Student: The target is the WYL domain-containing protein from uncultured Selenomonas sp., possibly just one domain of it. What stands out at the site is a methionine on a helix, an oily side chain with charged neighbors. What are the two chains?

Tutor: The binder is a nanobody, and both chains are numbered straight through from the first residue shown.

Target sequence: MDKFCTIYMYSGACVTVKFAADTSLMDALVDWFGKSFRIKEEGDGKMLVTLKCNEEAMKYWALQYGDCIEIMEPERLRAAVREVVERMAKKYADCPASPVQSF
Starting nanobody: QVKLQESGGGLVQPGESLTLSCAVSVRPNNFDLYGWYRQAPGKQREMVASIFRSGSTKYLDSVKGRFTVSRDNTKNTVKLQMNSLKPEDTAIYYCNAFESEDGEVDAYWGQGTQVTVSS

Backbone model:
Amino acid sequence: MDKFCTIYMYSGACVTVKFAADTSLMDALVDWFGKSFRIKEEGDGKMLVTLKCNEEAMKYWALQYGDCIEIMEPERLRAAVREVVERMAKKYADCPASPVQSF
Amino acid sequence: QVKLQESGGGLVQPGESLTLSCAVSVRPNNFDLYGWYRQAPGKQREMVASIFRSGSTKYLDSVKGRFTVSRDNTKNTVKLQMNSLKPEDTAIYYCNAFESEDGEVDAYWGQGTQVTVSS
């Protein structure tokens, strides 16, 4: 029952994770998780993916895919990802991507 | 055991059309999602179109309006109509199918069919 828990070599208990993803990511999901997930159509070319995985591993995995993945459950994992994204946004807030540097 | 067989590839001129077909050997399996992917030499494979059992579709932005995916669940076939072909559509095109059952996804890939649009 722990075949979902082996990404990034993490060990320990697995939790059920649900996330939204574009169908264009299906082959990547098979590469990362093998066969061990379910999909459900969510509309607009999106699918809801359900799998079991180590929670900490999933946090890093979701961040790797940026805005292509949205963690839905468990709420604590969704919140953990949100906190990382917020800290990242602060670190890049003074990046001159929008303002002209010659100011 | 499950085999996907693409057909309909070939060499065409810009602006012409091709229809790709993908036949699935096993019935009455109803796959949750079919996809068409393509890969040009030296490039990453990309999804071109997908279609759920419900008929809902998704397309790569560069092919929207030119390509149409369809499926016939009674014949276990999926087709890709490719209109207004451009040289940049040149690639090997792969059909795949996914089914989700009992907490597992089974994925099946065809061997690919070459589409070449002369420049």
């Amino acid at each position: 029952m722990d075949k979902f828990c082996t990404i990034y070599m993490y060990s320990g208990a697995c939790v059920t994770v649900k996330f939204a993803a574009d169908t264009s990511l299906m082959d990547a999901l098979v590469d990362w998780f093998g066969k061990s997930f379910r999909i459900k159509e969510e509309g607009d070319g999106k699918m809801l993916v359900t799998l079991k995985c180590n929670e900490e591993a999933m946090k890093y995995w979701a961040l790797q895919y940026g805005d292509c993945i949205e963690i839905m459950e468990p709420e604590r994992l969704r919140a953990a990802v949100r906190e990382v994204v917020e800290r990242m946004a602060k670190k890049y807030a003074d990046c001159p991507a929008s303002p002209v540097q010659s100011f | 055991q499950v085999k996907l067989q693409e057909s309909g590839g070939g060499l065409v001129q810009p602006g012409e059309s091709l229809t790709l077909s993908c036949a699935v050997s096993v019935r009455p399996n109803n796959f949750d999602l079919y996809g068409w992917y393509r890969q040009a030499p030296g490039k990453q494979r990309e999804m071109v179109a997908s279609i759920f059992r419900s008929g809902s579709t998704k397309y790569l932005d560069s092919v929207k309006g030119r390509f149409t995916v369809s499926r016939d669940n009674t014949k276990n076939t999926v087709k890709l109509q490719m209109n207004s072909l451009k040289p940049e559509d040149t690639a090997i095109y792969y059909c795949n199918a996914f089914e989700s059952e009992d907490g597992e996804v089974d994925a099946y890939w065809g061997q690919g069919t070459q589409v070449t649009v002369s420049s």

Student: So the methionine is the target's M26. What meets it?

Tutor: The binder's F98, in CDR3. Nearby, the binder's R45 forms a salt bridge with the target's D27. CDR2 covers T23, E41 and K46 with F52, while the far end of CDR3 runs along the target's loop at K35 and F37. Bear in mind that all of this is computed: the structures are models, the verdicts on binding come from how good each modelled interface looks, and no experiment backs either.

Student: Start at M26, then. Describe how the F98L mutant is predicted to bind compared with the template.

Tutor: It is predicted to bind more weakly. In the template, F98 lies against the target's M26; with L98, the model finds no placement it can trust, so there are no new contacts to read. Leucine is oily too, but it is smaller and has no aromatic ring, which may be what is missed. The template stays as it was.

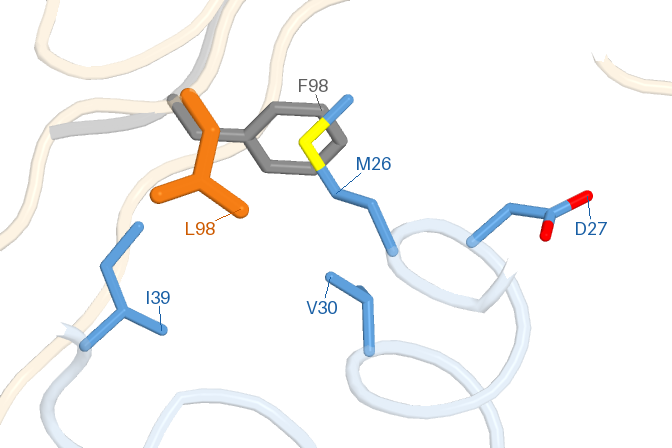
Close-up of F98L, with the old side chain in gray, the new one in orange, and the target's M26, D27, V30 and I39 in blue. In every panel, a dashed line is a polar contact in that particular model; some don't hold up in repeat predictions, and the text doesn't count them.

Student: Next, S54R/G103A/E104L/D106R. Is this mutant still expected to hold the target as well as before?

Tutor: No, it is expected to hold on less well. In the template, S54 hydrogen-bonds to the target's E41, G103 pairs backbone to backbone with F37, E104 rests on K35, and D106 forms a salt bridge with K35. None of the replacements has a dependable modelled position. D106R sets a positive charge opposite a lysine, a plausible weakness, but four mutations came together and none can be blamed alone. The template is unchanged.

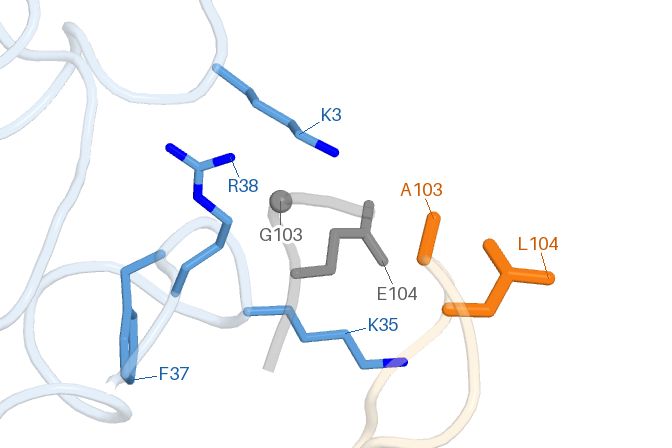
Close-up of G103A and E104L, with the mutant laid onto the earlier pose beside the target's K3, K35, F37 and R38.

Student: What about E104Y/V105Q/D106E? Is that mutant predicted to bind worse?

Tutor: Yes, worse. The template's V105 pairs through its backbone with the target's K35 and lays its side chain on F37, between E104 and D106, which both engage K35. The mutant's pose is too uncertain to say what replaces those contacts. D106E keeps the negative charge, so I would sooner suspect V105Q, which offers F37 a polar side chain instead of an oily one. That remains a guess, and the template stands.

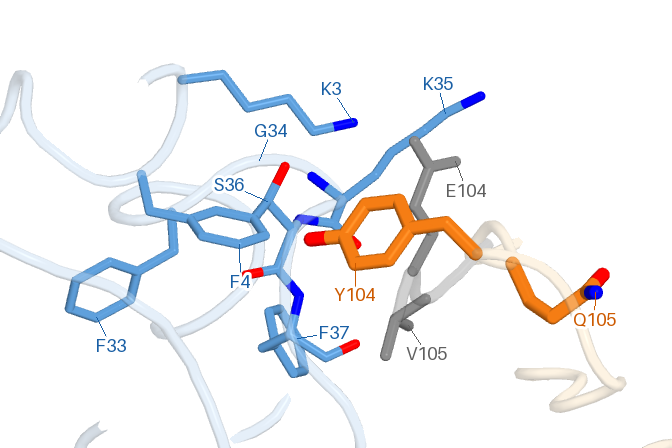
Close-up of V105Q and E104Y, with the mutant laid onto the earlier pose beside the target's K3, F4, F33, G34, K35, S36 and F37.

Student: Before I put L33Y/S54H/G103V/V105M on the order sheet, tell me: is it predicted to hurt binding?

Tutor: Yes, predicted binding suffers. L33, in CDR1, packs against the target's T23 in the template; S54 bonds to E41, G103 to the backbone of F37, and V105 to K35 and F37. The model can't place the mutant reliably. All four new side chains are bulkier than the old ones, so crowding is possible, though nothing shows which matters. The template carries on.

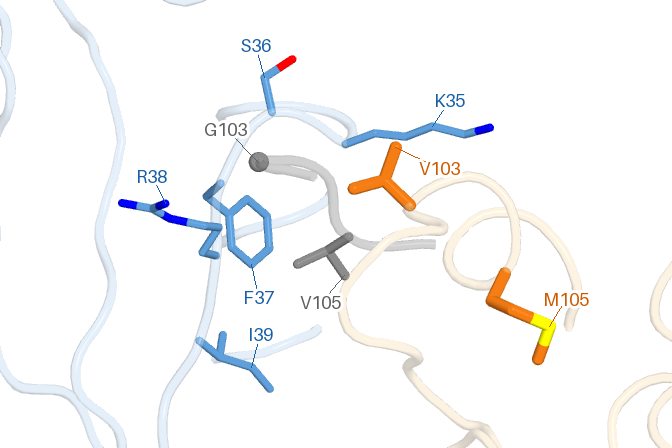
Close-up of V105M and G103V, with the mutant laid onto the earlier pose beside the target's K35, S36, F37, R38 and I39.

Student: Now a single mutation in CDR2, F52R. How is it predicted to compare with the template?

Tutor: It comes out as the weaker binder in the prediction. F52 spreads over the target's T23, E41 and K46. For R52 there is no trustworthy position. Arginine could in principle suit E41, but it also brings a positive charge towards K46 and gives up the oily ring, which probably costs more. The template keeps F52.

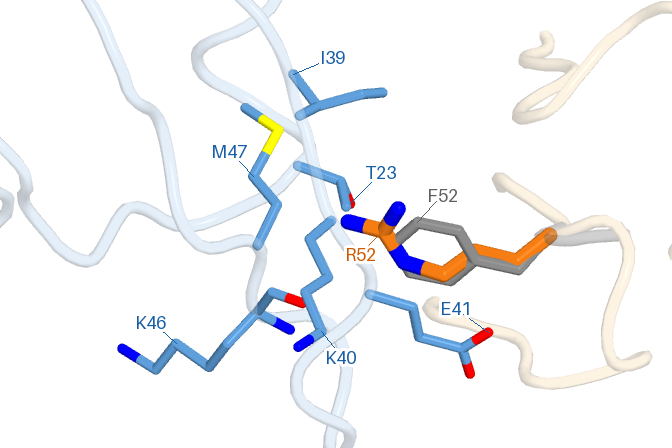
Close-up of F52R, with the mutant laid onto the earlier pose beside the target's T23, I39, K40, E41, K46 and M47.

Student: Back to position 98, with F98Y. Is this mutant still expected to hold on as well?

Tutor: Yes, and far better, according to the prediction. Y98 stays against the target's M26, just as F98 did, and the binder's own M47, a framework residue, now also packs on the target's T23. Tyrosine keeps the aromatic ring and adds a polar hydroxyl, but no new hydrogen bond appears for it, so the contacts don't account for so large a gain. This mutant becomes the template.

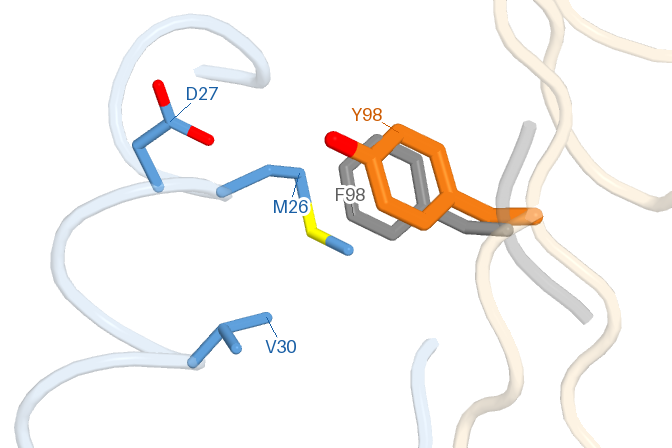
Close-up of F98Y beside the target's M26, D27 and V30.

Student: From that new template, Y98M. Is it predicted to bind worse?

Tutor: Yes, far worse. Y98 had its place on the target's M26; M98 leaves the model without a pose to rely on. Methionine is oily and flexible but not aromatic, so losing the ring is the likeliest reason. Y98 stays in the template.

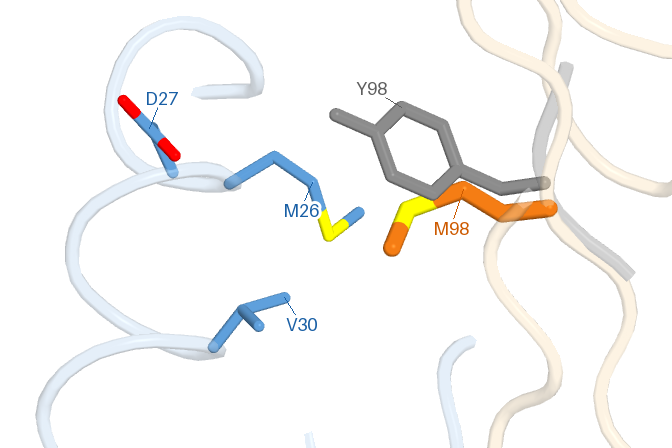
Close-up of Y98M beside the target's M26, D27 and V30.

Student: Then S54H by itself. Is it predicted to hurt binding?

Tutor: Yes, it is predicted to weaken it. Oddly, H54 still hydrogen-bonds to the target's E41, as S54 did, and the neighboring S56 adds a backbone hydrogen bond to E41 and packs on it. On paper nothing is lost, so the contacts don't explain the result. The template keeps S54.

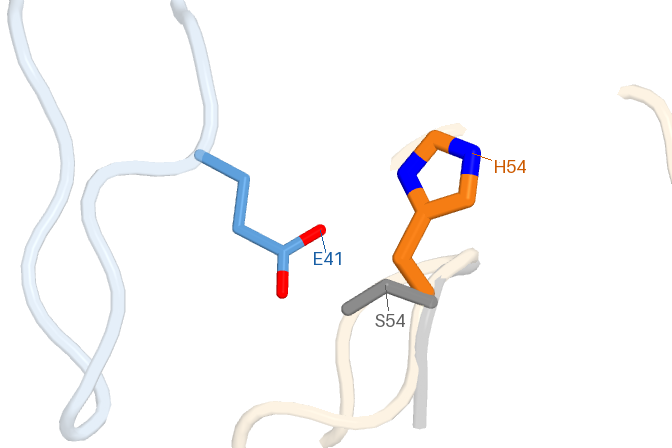
Close-up of S54H beside the target's E41.

Student: Describe how the G103D mutant is predicted to bind compared with the template.

Tutor: It is predicted to bind more tightly. G103 gives only its backbone, paired with that of the target's F37. D103 keeps that pairing and adds a salt bridge with R38, on the adjoining strand. A negative side chain facing an arginine is a natural match and probably accounts for the gain. D103 joins Y98 in the template.

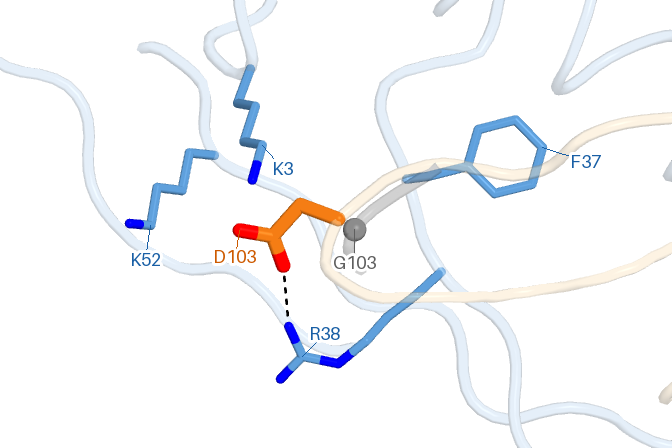
Close-up of G103D beside the target's K3, F37, R38 and K52.

Student: With that template, F52K. Is it expected to hold the target as well as before?

Tutor: No, it is expected to do far worse. F52 now covers the target's T23, E41, G45, K46 and M47, and K52 has no settled position in the model. As with arginine, a positive charge near K46 replaces an oily ring, which is a reasonable suspicion. F52 remains.

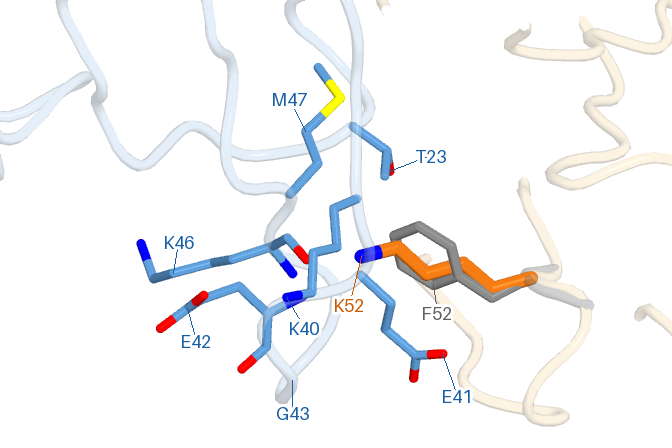
Close-up of F52K, with the mutant laid onto the earlier pose beside the target's T23, K40, E41, E42, G43, K46 and M47.

Student: And F52L/K58N/S100M? Is that one predicted to bind worse?

Tutor: Yes, far worse. L52 still touches the target's T23, E41 and G45 but leaves K46 and M47. K58 had a salt bridge with D22 and lay on G45; N58 hydrogen-bonds to T23 instead. S100 used its side chain to bond to the backbone of I39, while M100 merely packs on R38 and I39. The backbone bonds from D103 and E104 to F37 also go. Leucine's smaller reach at 52 may contribute, but the three mutations can't be separated. No change to the template.

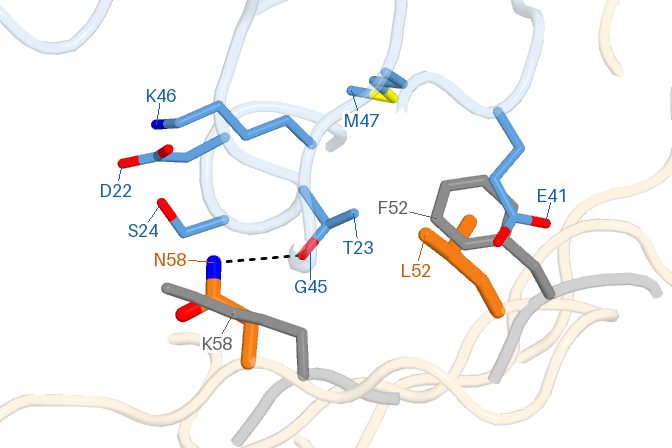
Close-up of F52L and K58N beside the target's D22, T23, S24, E41, G45, K46 and M47.

Student: Before I order L33T/K58L/D102E/V105A, is it predicted to harm binding?

Tutor: Yes, severely. The modelled nanobody settles in a different pose. L33 packed on the target's T23 and I39; T33 hydrogen-bonds to the backbone of I39. L58 lies on T23 but cannot keep K58's salt bridge with D22. D102, which was only grazing K3, becomes E102, with a backbone hydrogen bond to R38. V105 loses most: its backbone bonds to K35 and F37 and its packing on F37 give way to a faint touch on R38. Alanine may be too small to cover F37, though the blame can't be assigned. The template holds.

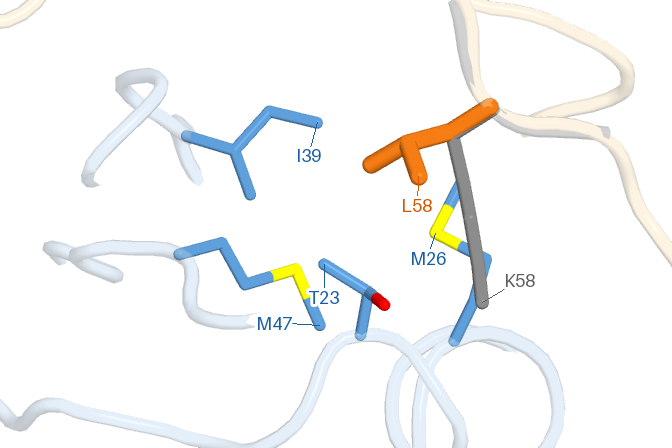
Close-up of K58L, with the old binder laid onto the new pose beside the target's T23, M26, I39 and M47.

Student: How is L33R/F52V/S100T/D102G predicted to compare?

Tutor: As a far weaker binder. The template has L33 on the target's T23 and I39, F52 across the CDR2 patch, S100 bonded to the backbone of I39, and D102 at the margin near K3. The mutant's arrangement can't be modelled with confidence. L33R puts a charge where an oily side chain sat, a likely handicap, but it is one of four. The template is kept.

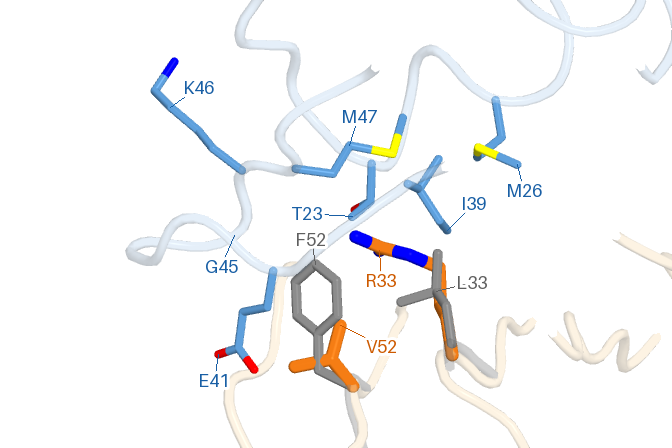
Close-up of F52V and L33R, with the mutant laid onto the earlier pose beside the target's T23, M26, I39, E41, G45, K46 and M47.

Student: D102T alone, then. Is it expected to hold on as well as the template?

Tutor: No, somewhat less well is too mild: the prediction is plainly worse. Yet D102 makes only marginal contact with the target's K3, and T102 gains a backbone hydrogen bond to R38. The listed contacts offer no explanation. D102 stays.

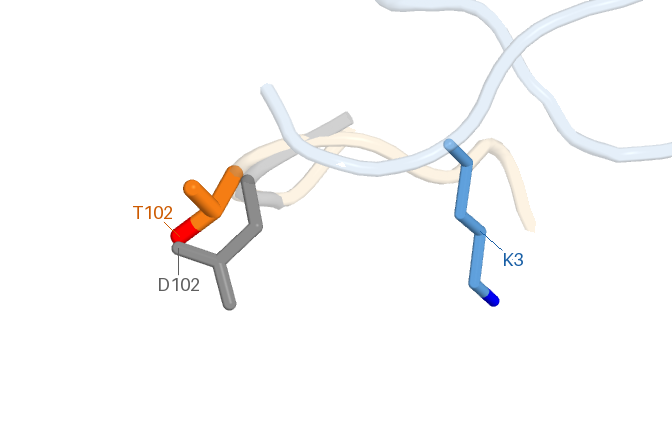
Close-up of D102T beside the target's K3.

Student: S100N/V105I/D106E/A107Y changes much of CDR3. Is it predicted to bind worse?

Tutor: No, better. N100 keeps the side-chain bond to the backbone of the target's I39 and also packs on R38. I105 keeps the backbone pairing with K35 and F37 and extends its packing from F37 to K35 and I39. E106 retains the salt bridge with K35 and now lies on it too. Y107 reaches V30 and K35, where A107 had no lasting contact. D103 and E104 lose their backbone bonds to F37, so the gain isn't free. Larger side chains covering more of the target is a fair reading, with credit shared among all four. This is the new template.

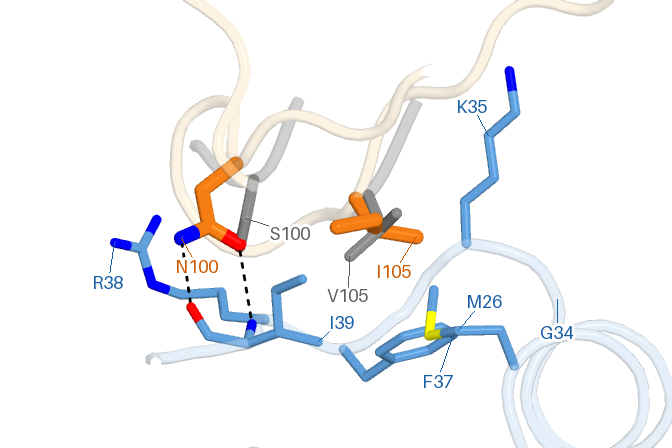
Close-up of V105I and S100N beside the target's M26, G34, K35, F37, R38 and I39.

Student: On that template, D32V/K58N/D102G. Is it predicted to hurt binding?

Tutor: No, it is predicted to help. D32, in CDR1, only brushed the target's I39; V32 packs on it, oily against oily. N58 gives up K58's salt bridge with D22 but hydrogen-bonds to D22, T23 and the backbone of G45, while still lying on G45. G102 gains a backbone hydrogen bond to R38, and S56 gains one to E41. Swapping a charge for an oily side chain beside I39 plausibly helps, but the three mutations can't be told apart. All three are carried forward.

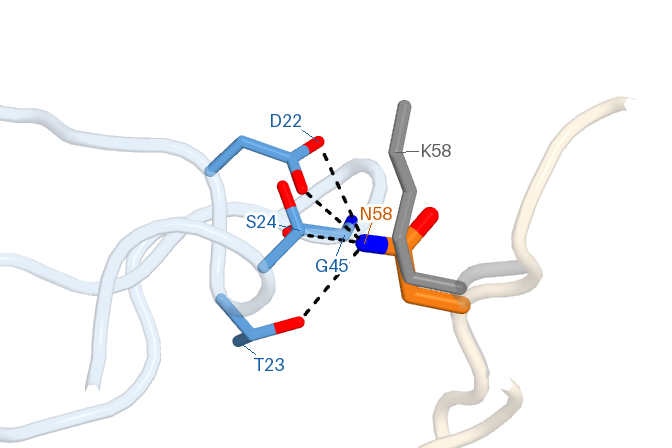
Close-up of K58N beside the target's D22, T23, S24 and G45.

Student: Describe how P28I/G55D/G102D is predicted to compare.

Tutor: It is predicted to bind about as the template does. Neither P28 nor G55 has a steady contact with the target, and I28 and D55 don't gain one. D102 loses G102's backbone hydrogen bond to the target's R38 and just skims that residue. That bond may be worth little, though two other mutations came with its loss. The template stays put.

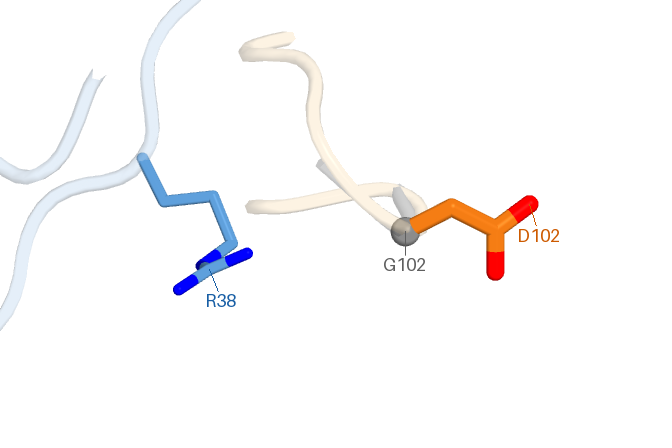
Close-up of G102D beside the target's R38.

Student: Y98M again, now on this improved template. Is it expected to hold on as well?

Tutor: No, less well. This time the model does place M98, and it packs on the target's M26 just as Y98 does. Contact alone therefore doesn't explain the drop; the missing aromatic ring is still the simplest suspicion. Y98 is retained.

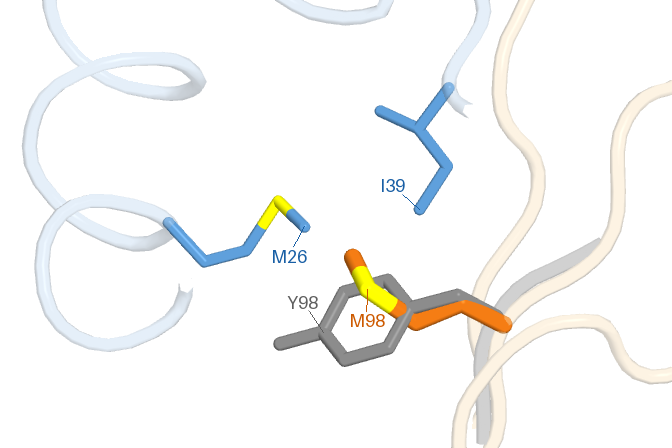
Close-up of Y98M beside the target's M26 and I39.

Student: And F52Y/Y98R/E104S/Y107S? Is it predicted to bind worse?

Tutor: Yes, far worse, and in a different pose. F52 had covered the target's T23, E41, K46 and M47; Y52 lands on E42 and L48. R98 leaves M26 for a salt bridge with E70, close to the like charge of R78. E104 had rested on K35 and Y107 on V30 and K35, but S104 and S107 have no steady contact. Small serines probably can't cover what those larger side chains did, though the four mutations can't be untangled. The template is not replaced.

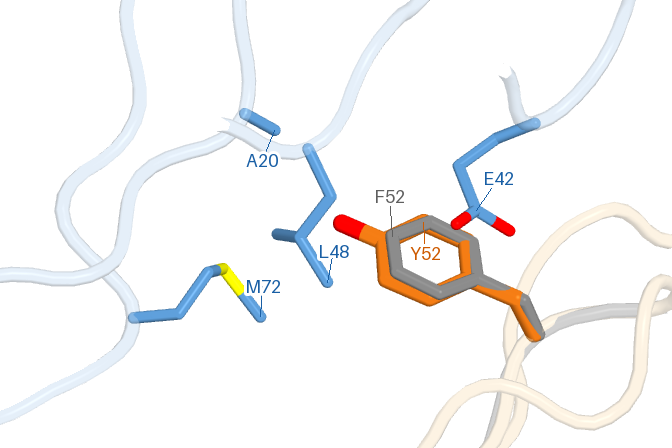
Close-up of F52Y, with the old binder laid onto the new pose beside the target's A20, E42, L48 and M72.

Student: Which design finishes as the overall best?

Tutor: The one that took on D32V/K58N/D102G, on top of F98Y, G103D and S100N/V105I/D106E/A107Y. It is predicted to bind far better than the starting nanobody.

Final nanobody: QVKLQESGGGLVQPGESLTLSCAVSVRPNNFVLYGWYRQAPGKQREMVASIFRSGSTNYLDSVKGRFTVSRDNTKNTVKLQMNSLKPEDTAIYYCNAYENEGDEIEYYWGQGTQVTVSS

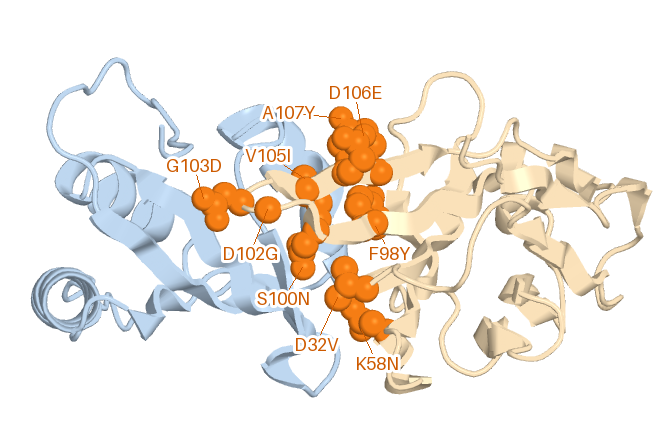
The whole final complex, with the target in pale blue, the binder in pale orange, and the side chains that differ from the start as orange spheres.

Student: So what does this target want from a binder?

Tutor: The predictions favor an aromatic side chain at 98, against the target's M26. Tyrosine did best; leucine and methionine each fell short alone, and arginine failed in company. At 52 they favor phenylalanine over T23, E41, K46 and M47. Lysine and arginine are to be avoided there, and leucine, valine and tyrosine appeared only in losing combinations.

Student: And the rest of CDR3?

Tutor: At 105, an oily, branched side chain suits F37 and I39: valine served, and isoleucine came in with a winning group. Glutamine, methionine and alanine were only in losing ones. At 106, keep an acid for K35; aspartate and glutamate both make the salt bridge, while arginine risks repulsion. Aspartate at 103 helped alone, by its salt bridge with R38, although that bridge is absent from the final contacts. Asparagine at 100 and tyrosine at 107 look useful, but their evidence is shared.

Student: What about CDR1 and the rest of CDR2?

Tutor: Leucine at 33 and valine at 32 give I39 oily company, though neither position was tested alone. Serine at 54 is favored for E41, since histidine lost even with its hydrogen bond intact. Asparagine at 58 bonds well near D22 and G45, yet it sat in both a winning and a losing group. At 102, threonine is best avoided, while glycine and aspartate look similar. Broadly, the predictions favor oily or aromatic cover over M26, F37 and I39, acids facing K35 and R38, and no added positive charge beside K46.